The target was a nucleotidyltransferase family protein from an Acidimicrobiaceae bacterium.

Target sequence: MEMRGSWFGGRPSTISRGSTSDAERVTYARVLLVIDLLEFLAGWDLSDGMIDTIDTVEVDRHLSVVTEHRLTGVLLAAMRAGEVEVDRPEVVVEAHEWALTHARLLDTAMLESVEILLDADITPCLLKGLAIARLLPESDERISADIDLLVPTDRLDDAASALEAVGATRSQPAMSPDWERRFAPSVTIGWRTGTELNLHRTLAPGPYGHLVDLDELAASTVTVEVDGIDVLTLRPELHLVHAALHIALGGVEPRLGDVRDLALLLERTNLDVDRVMRSIVRSGAEAPAAVGFAVAGSIGARHPIIDWAEAHRPRSRDRRLLASYADRDGRVRRQALASLTVVPWHDKPALLRSLTSRRRG

Starting minibinder sequence: GYEEEVLMYMAESLDRIIEQGGEEDYEKFQKLFKEFSKVMDEYSKVDAAGDDDELADELYAQLAKIFDKMMDILEKYDKNR

Predicted starting complex, target first:
């Protein structure tokens, strides 16, 4: 499958290096070297991760993109293990120490937001990096840049308003028309100390965002401790499913730190595999979950769930739903159309009659 | 599910069109929706049979074109426009 090469954002390695301008040659060379380094770091210390020696990392050339992919902690760990050489290792140490300082600010800002939401009778559930860092044994490697909180689907505007009442600002003014705003899976909040907080009402955009019903969500939560305070989050099994869907449905190249998080959840946590598979099947999410898990396999993770994913053959209807996530500019319309095509259209007679009947007028 | 929310949004938007005096646009939408429903019925049969992917793709493209025209009408009456 050629999917691995394309989702890493690079061209297949068959690109010719024939006669080109100096600017094109420099750009091509940088992309190739960056991709090799990123693949090594993303897969570092995984079961089938890359073990080949790579060229010396040059801080001025490579550190910016490693940071963008949130892999500076991995680079530092690989340096200390003697598995990669860096020309200016003290700069990597300083960059990661800065990232850890920022992560502590995120923890404090997150706890403040949780308190405000609980006071407003809204129970948030911590998602993504801040939660995953507590579920995995090597927390110093992890870098988080945002706060992600799940709230009840019908409380999204209330949650945003509660934070705005104490000085937060919404930073999603670009969503238009109104129905696109109505179906958005999340809102972005400018929060304290310049942090970004994302309030989610679903675990994924569009039709696949209905993964967890209210009863399953209640059975799928646990707590993690942040600065001595218990914060509600998802069970590892549902974090795993969420991470796979995030990778598959993002519509852009994933950050490789996110792919690595998925890989580490598969290899380093004690998952109830039956619970994972029941959640995926119950949600009709086999196709996007398989895409996400196969991506974790492509960086060297090994797990029976990856074997299932690599063997999975999506139904025609699932291929159309997946395709609806690729077009960033028309995504909501394409998702809406796709959702209508995968259900028995004629089984909705009351609603269809409402749309086709004439009103007084 | 998600599809039901889409249909409910359409129904609410049609009520908004009438409230705002958009009877001509309401009738345009109804004609488009009738055409959409006919193509959807054909698409569903071809897709379920699974033996003519090219025809299914052509019908899906027709659905997308009609759907875009329907959504363009509804968006004229969105609250935030």
């Amino acid at each position: 499958m050629e999917m691995r090469g394309s989702w890493f954002g690079g061209r297949p390695s068959t690109i010719s290096r024939g006669s080109t301008s100096d600017a094109e040659r420099v750009t091509y060379a940088r992309v190739l070297l960056v991709i090799d380094l990123l693949e090594f770091l993303a897969g570092w210390d995984l079961s089938d991760g890359m073990i080949d020696t790579i060229d010396t990392v040059e801080v001025d050339r490579h550190l910016s993109v490693v940071t963008e992919h949130r892999l500076t902690g991995v680079l530092l760990a690989a340096m200390r293990a003697g598995e990669v050489e860096v020309d200016r290792p003290e700069v990597v140490v300083e960059a990661h120490e800065w990232a850890l300082t920022h992560a502590r600010l995120l923890d404090t800002a997150m706890l403040e937001s949780v308190e405000i939401l609980l006071d407003a009778d809204i129970t948030p559930c911590l998602l993504k990096g801040l939660a995953i860092a507590r579920l995995l044994p090597e927390s110093d490697e992890r870098i988080s840049a945002d706060i992600d909180l799940l709230v009840p689907t019908d409380r999204l505007d209330d949650a945003a308003s509660a934070l705005e009442a104490v000085g937060a600002t919404r930073s999603q003014p670009a969503m238009s028309p109104d129905w696109e705003r109505r179906f958005a899976p999340s809102v972005t909040i400018g929060w304290r100390t310049g942090t970004e907080l994302n309030l989610h009402r679903t675990l994924a955009p569009g039709p696949y965002g209905h993964l967890v019903d209210l009863d399953e969500l209640a059975a799928s939560t646990v707590t993690v401790e942040v600065d001595g305070i218990d914060v509600l989050t998802l069970r590892p099994e549902l974090h795993l499913v969420h991470a796979a869907l995030h990778i598959a449905l993002g519509g852009v190249e994933p950050r490789l730190g996110d792919v690595r998080d998925l890989a580490l959840l598969l290899e380093r946590t004690n998952l109830d595999v039956d619970r994972v598979m029941r959640s995926i099947v119950r949600s009709g999410a086999e196709a996007p979950a398989a895409v996400g898990f196969a991506v974790a396999g492509s960086i060297g993770a090994r797990h029976p769930i990856i074997d299932w994913a690599e063997a999975h053959r999506p139904r025609s209807r699932d291929r159309r739903l997946l395709a609806s996530y690729a077009d960033r500019d028309g995504r909501v319309r394409r998702q809406a159309l796709a959702s209508l095509t995968v259900v028995p259209w004629h089984d909705k007679p009351a609603l269809l009659r409402s749309l086709t009947s004439r009103r007084r007028g | 599910g998600y599809e039901e929310e889409v249909l409910m949004y359409m129904a609410e938007s049609l009520d908004r069109i009438i409230e705002q005096g958009g009877e001509e646009d309401y009738e345009k939408f109804q004609k488009l929706f009738k055409e959409f429903s006919k193509v959807m019925d054909e698409y569903s049969k071809v897709d379920a049979a699974g033996d003519d992917d090219e025809l299914a793709d052509e019908l899906y493209a027709q659905l997308a074109k009609i759907f875009d025209k329907m959504m363009d009408i509804l968006e004229k009456y969105d609250k935030n426009r």

All structures and binding outcomes were predicted computationally, and none was measured.

## Design 1

Isoleucine in place of the binder's Met71, with glutamate in place of Lys79, gave a variant predicted to bind about as tightly as the starting template. Ile71, on helix 3, lay against target Trp179 and Arg333, as methionine had. In the C-terminal loop, Lys79 had lacked a stable partner, and Glu79 only grazed target Asp178. The template was unchanged.

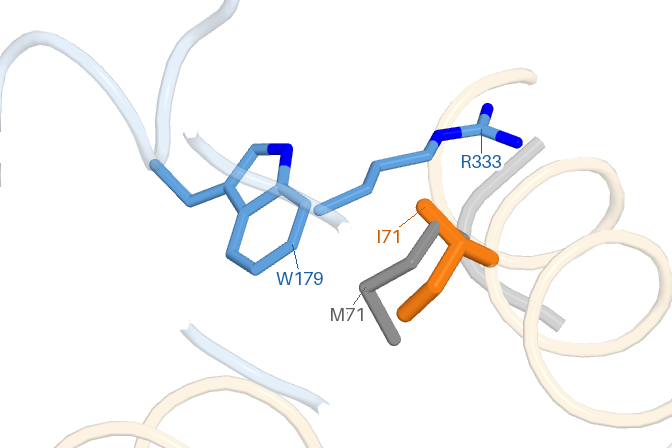
Isoleucine (orange) in place of binder Met71 (gray), with target Trp179 and Arg333 (blue). Dashes in these pictures mark polar contacts in a single prediction; the text goes by what most predictions agree on, which may be fewer bonds.

## Design 2

With glutamate in place of Ala64 and isoleucine in place of Met71, the binder was predicted to grip the target more tightly than the template did. Ala64, on helix 3, had scarcely reached target Arg334 and Leu337, whereas glutamate packed against both. Ile71 kept methionine's partners. A longer, acidic side chain plausibly suited the neighbouring arginine, although neither substitution was tested alone. Both were carried forward.

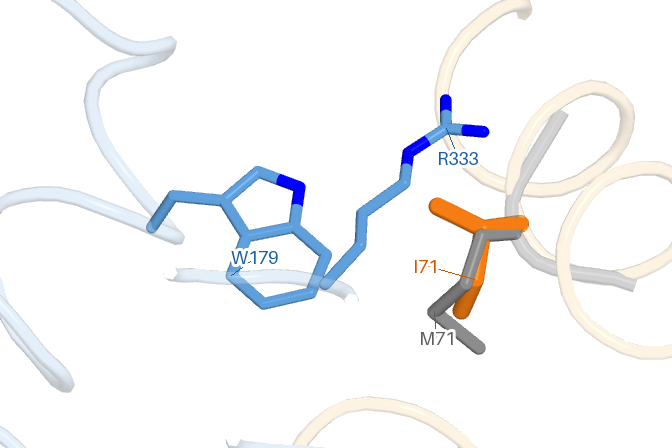
Isoleucine in place of binder Met71, with target Trp179 and Arg333.

## Design 3

Introducing lysine in place of Arg16, valine in place of Ile18 and alanine in place of Leu63 lowered the binder's predicted affinity. On helix 1, Lys16 preserved a salt bridge to target Asp178, and Val18 met target Arg359 where isoleucine had brushed Arg360. On helix 3, alanine lost leucine's contact with target Leu337, and this loss of hydrophobic packing may have contributed. The template was retained.

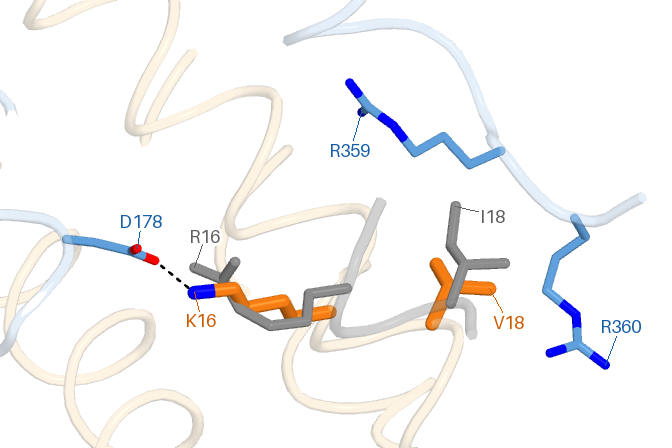
Lysine and valine in place of binder Arg16 and Ile18, with target Asp178, Arg359 and Arg360.

## Design 4

With arginine in place of Lys45, glutamine in place of Lys69 and glutamate in place of Lys79, modelled binding appeared enhanced. Binder positions 45 and 69, on helices 2 and 3, had no persistent target contact before or after. Glu79 gained a backbone hydrogen bond to target Asp178 but also brought like charges together. Elsewhere, binder Tyr2 moved from target Gly206, Pro207 and Gln335 to Leu340 and Val343. The contacts did not single out a cause. All three substitutions entered the template.

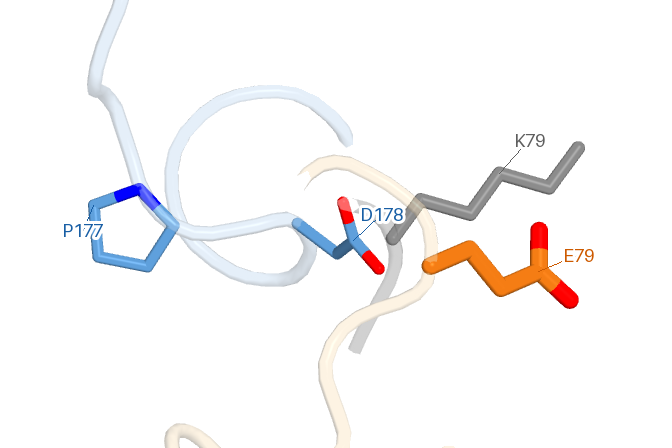
Glutamate in place of binder Lys79, with target Pro177 and Asp178.

## Design 5

Valine in place of Phe33, with tryptophan in place of Ile71, was predicted to be detrimental to binding. Phe33, on helix 2, had spanned target Trp345, Leu352, Leu355 and Thr356, of which valine reached only Thr356. Trp71 kept isoleucine's partners and added target Val332 and Ala336. Uncovering the largely hydrophobic patch beneath Phe33 may have outweighed any gain, though tryptophan's bulk could also have been unfavourable. Neither substitution was kept.

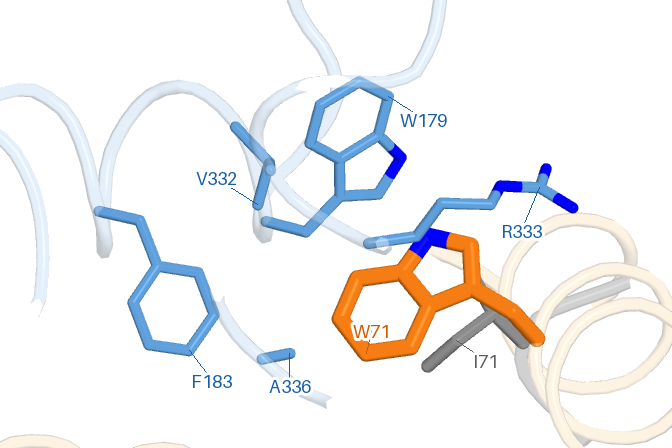
Tryptophan in place of binder Ile71, with target Trp179, Phe183, Val332, Arg333 and Ala336.

## Design 6

The variant with methionine in place of Phe67 and arginine in place of Glu79 was predicted to bind far more weakly than the template. Phe67, on helix 3, had covered target Ala336, Leu337 and Leu340, while methionine held only Leu337. Arg79 lost the backbone hydrogen bond to target Asp178 and formed no salt bridge. The flexible methionine probably filled the nonpolar site less well than a broad ring, although its effect was not isolated. The template stood.

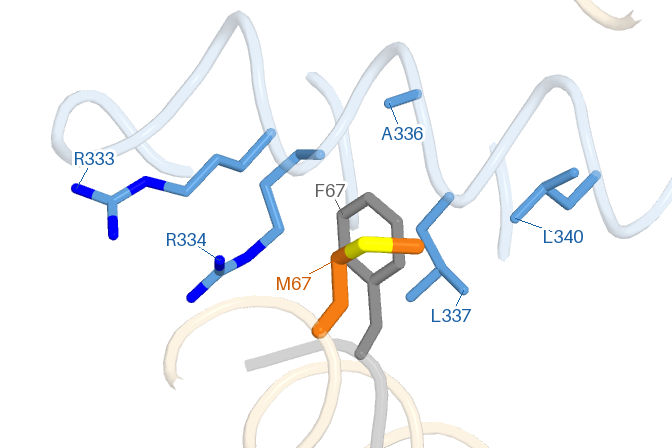
Methionine in place of binder Phe67, with target Arg333, Arg334, Ala336, Leu337 and Leu340.

## Design 7

With methionine in place of Ile71 and aspartate in place of Asn80, the binder was expected to hold the target more loosely than the template did. Met71 touched target Arg333 but not Trp179. In the loop, Asn80 had hydrogen-bonded to target Asp178, whereas aspartate made no lasting contact, perhaps through charge repulsion. Methionine had reached Trp179 in the starting binder, so that loss seemed to depend on context. Both substitutions were discarded.

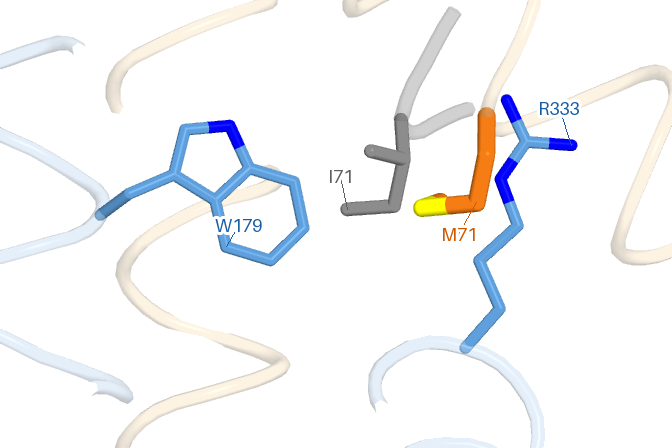
Methionine in place of binder Ile71, with target Trp179 and Arg333.

## Design 8

Introducing tyrosine in place of Val6 and tryptophan in place of Lys34 reduced computed affinity. Tyr6, on helix 1, kept valine's contacts with target Phe183 and Leu340 and added Ser339, but binder Tyr2 lost Ser339, Leu340 and Val343, suggesting competition for space. On helix 2, Trp34 gave up lysine's packing against target Thr356. The template was unchanged.

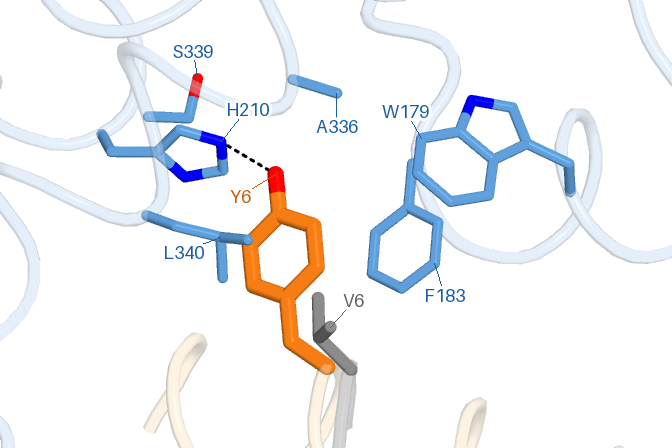
Tyrosine in place of binder Val6, with target Trp179, Phe183, His210, Ala336, Ser339 and Leu340.

## Design 9

With aspartate in place of Glu27 and glutamine in place of Glu75, predicted binding appeared diminished. On helix 2, Asp27 lost the salt bridge to target Arg358, presumably for lack of reach. On helix 3, neutral Gln75 exchanged a salt bridge with target Arg333 for a hydrogen bond. It still lay against target Trp179, but no longer hydrogen-bonded to it or touched Pro177. Either lost charge pair could have mattered, and the template was retained.

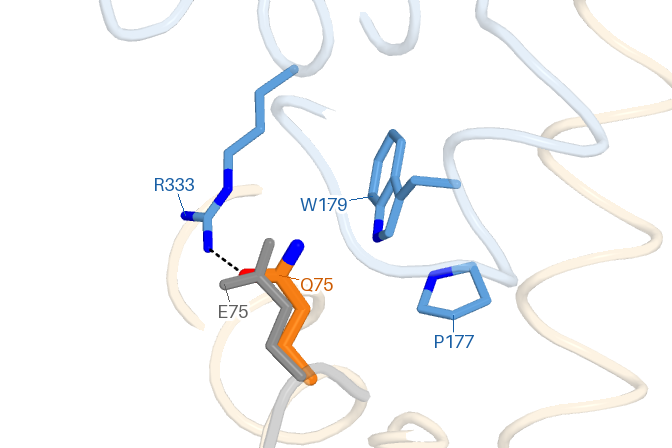
Glutamine in place of binder Glu75, with target Pro177, Trp179 and Arg333.

## Design 10

Arginine in place of Glu27, with glutamine in place of Tyr43, was predicted to be strongly detrimental to binding. Arg27 lost the salt bridge to target Arg358, whose charge it now shared. Further along helix 2, Tyr43 had rested against target Arg320 and Thr341 and hydrogen-bonded to that arginine, which glutamine only skimmed. Weakening both ends of the helix may explain the large effect. Neither substitution was adopted.

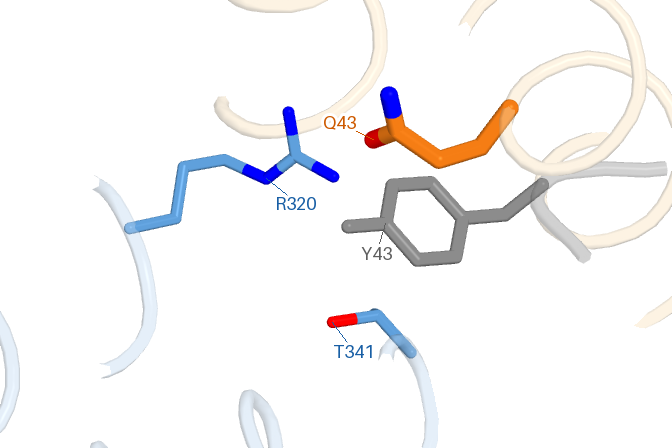
Glutamine in place of binder Tyr43, with target Arg320 and Thr341.

## Design 11

The variant with alanine in place of Ile18 and lysine in place of Glu79 was predicted to bind about as well as the template. Ile18 had no stable contact in the template, and alanine only brushed target Arg360. Lys79 lost the backbone hydrogen bond to target Asp178 but also removed a like-charge pairing. These effects may have cancelled, or both positions may have mattered little. The template stood.

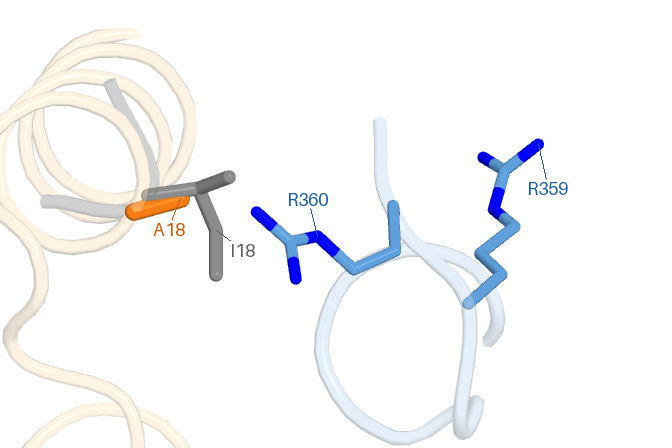
Alanine in place of binder Ile18, with target Arg359 and Arg360.

## Design 12

With leucine in place of Ala11 and glutamine in place of Lys34, the binder was expected to grip about as tightly as the template. On helix 1, Ala11 had hardly reached target Leu355, while leucine packed against it and Ser354. Gln34 preserved lysine's contact with target Thr356. The contacts did not explain why the added packing brought no gain, and the template was kept.

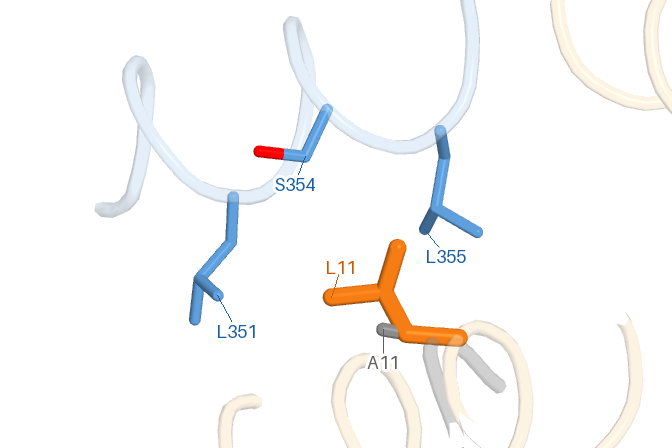
Leucine in place of binder Ala11, with target Leu351, Ser354 and Leu355.

## Design 13

Introducing aspartate in place of Glu4 and phenylalanine in place of Met8 lowered predicted affinity. The original helix 1 residues had lain against target Lys348 and Leu351, respectively. Both contacts disappeared, the binder shifted on the target, and its Tyr2 left target Phe183, His210 and Ser339. A shorter acid and a rigid ring may have fitted less well than the long, flexible originals. The template was unchanged.

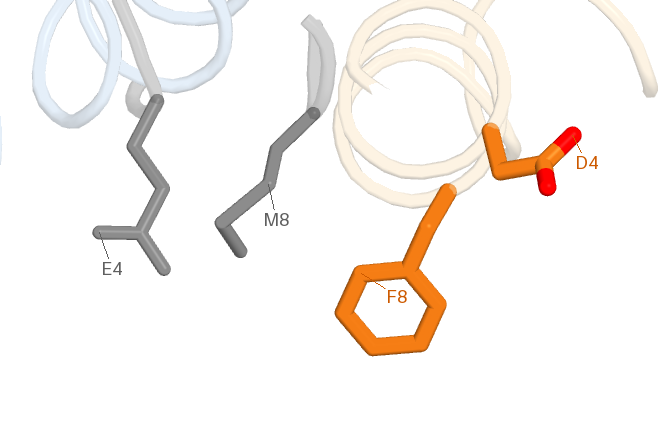
Aspartate and phenylalanine in place of binder Glu4 and Met8, with the template superimposed on the new pose and no target residue near enough to draw.

## Design 14

With histidine in place of Gln30 and tyrosine in place of Asp41, both on helix 2, modelled binding appeared diminished. Gln30 had hydrogen-bonded to the target backbone at Leu355 and Ser357 and packed against Thr356, whereas histidine merely grazed Arg359. Tyr41 lost aspartate's hydrogen bond and packing with target His346. The rings probably could not reproduce the geometry of these polar contacts, and neither was kept.

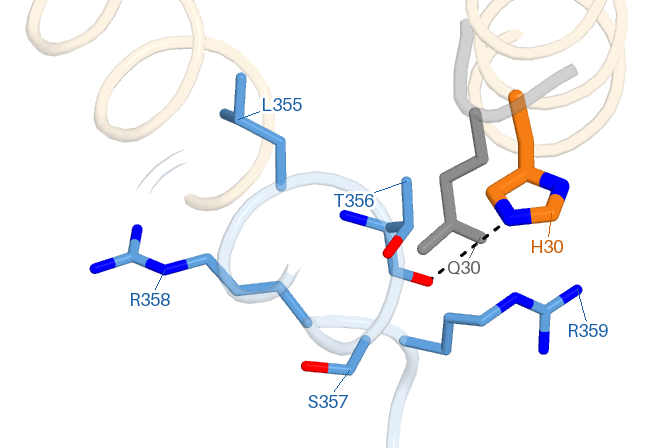
Histidine in place of binder Gln30, with target residues Leu355 to Arg359.

## Final design and target preferences

Design 4 was the best overall, with a confidently modelled interface and far better predicted binding than the starting binder. It carried Glu64 and Ile71 from design 2, together with Arg45, Gln69 and Glu79.

Final sequence: GYEEEVLMYMAESLDRIIEQGGEEDYEKFQKLFKEFSKVMDEYSRVDAAGDDDELADELYAQLEKIFDQMIDILEKYDENR

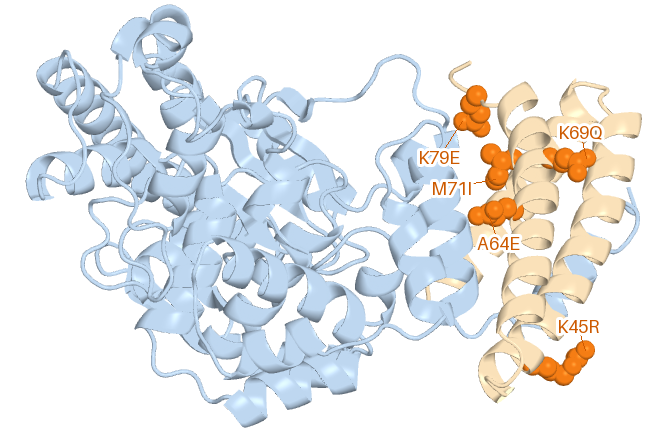
The final complex, with the target pale blue, the binder pale orange and side chains differing from the start as orange spheres.

The predictions favoured large hydrophobic side chains at the centre of the interface: binder Phe33 and Leu7 against target Trp345, Leu352 and Leu355, and binder Phe36, Met40, Tyr60, Leu63 and Phe67 around target Leu337 and Leu340. Binder Tyr2, Val6, Tyr9 and Ile71 covered the region of target Trp179 and Phe183.

Around this core, they favoured acids facing the target's arginines: binder Glu27 with Arg358, Glu64 and Asp68 with Arg334, and Glu75 with Arg333. Binder Gln30, Asp41, Tyr43 and Asn80 supplied hydrogen bonds, while positions 11, 18 and 79 appeared more tolerant.

Because substitutions always came in groups, individual preferences remained inferences. Taken together, the predictions argued against shrinking the core side chains, against shortening, neutralising or reversing the paired acids, and against placing aromatic rings at binder positions 6, 8, 30, 34 or 41.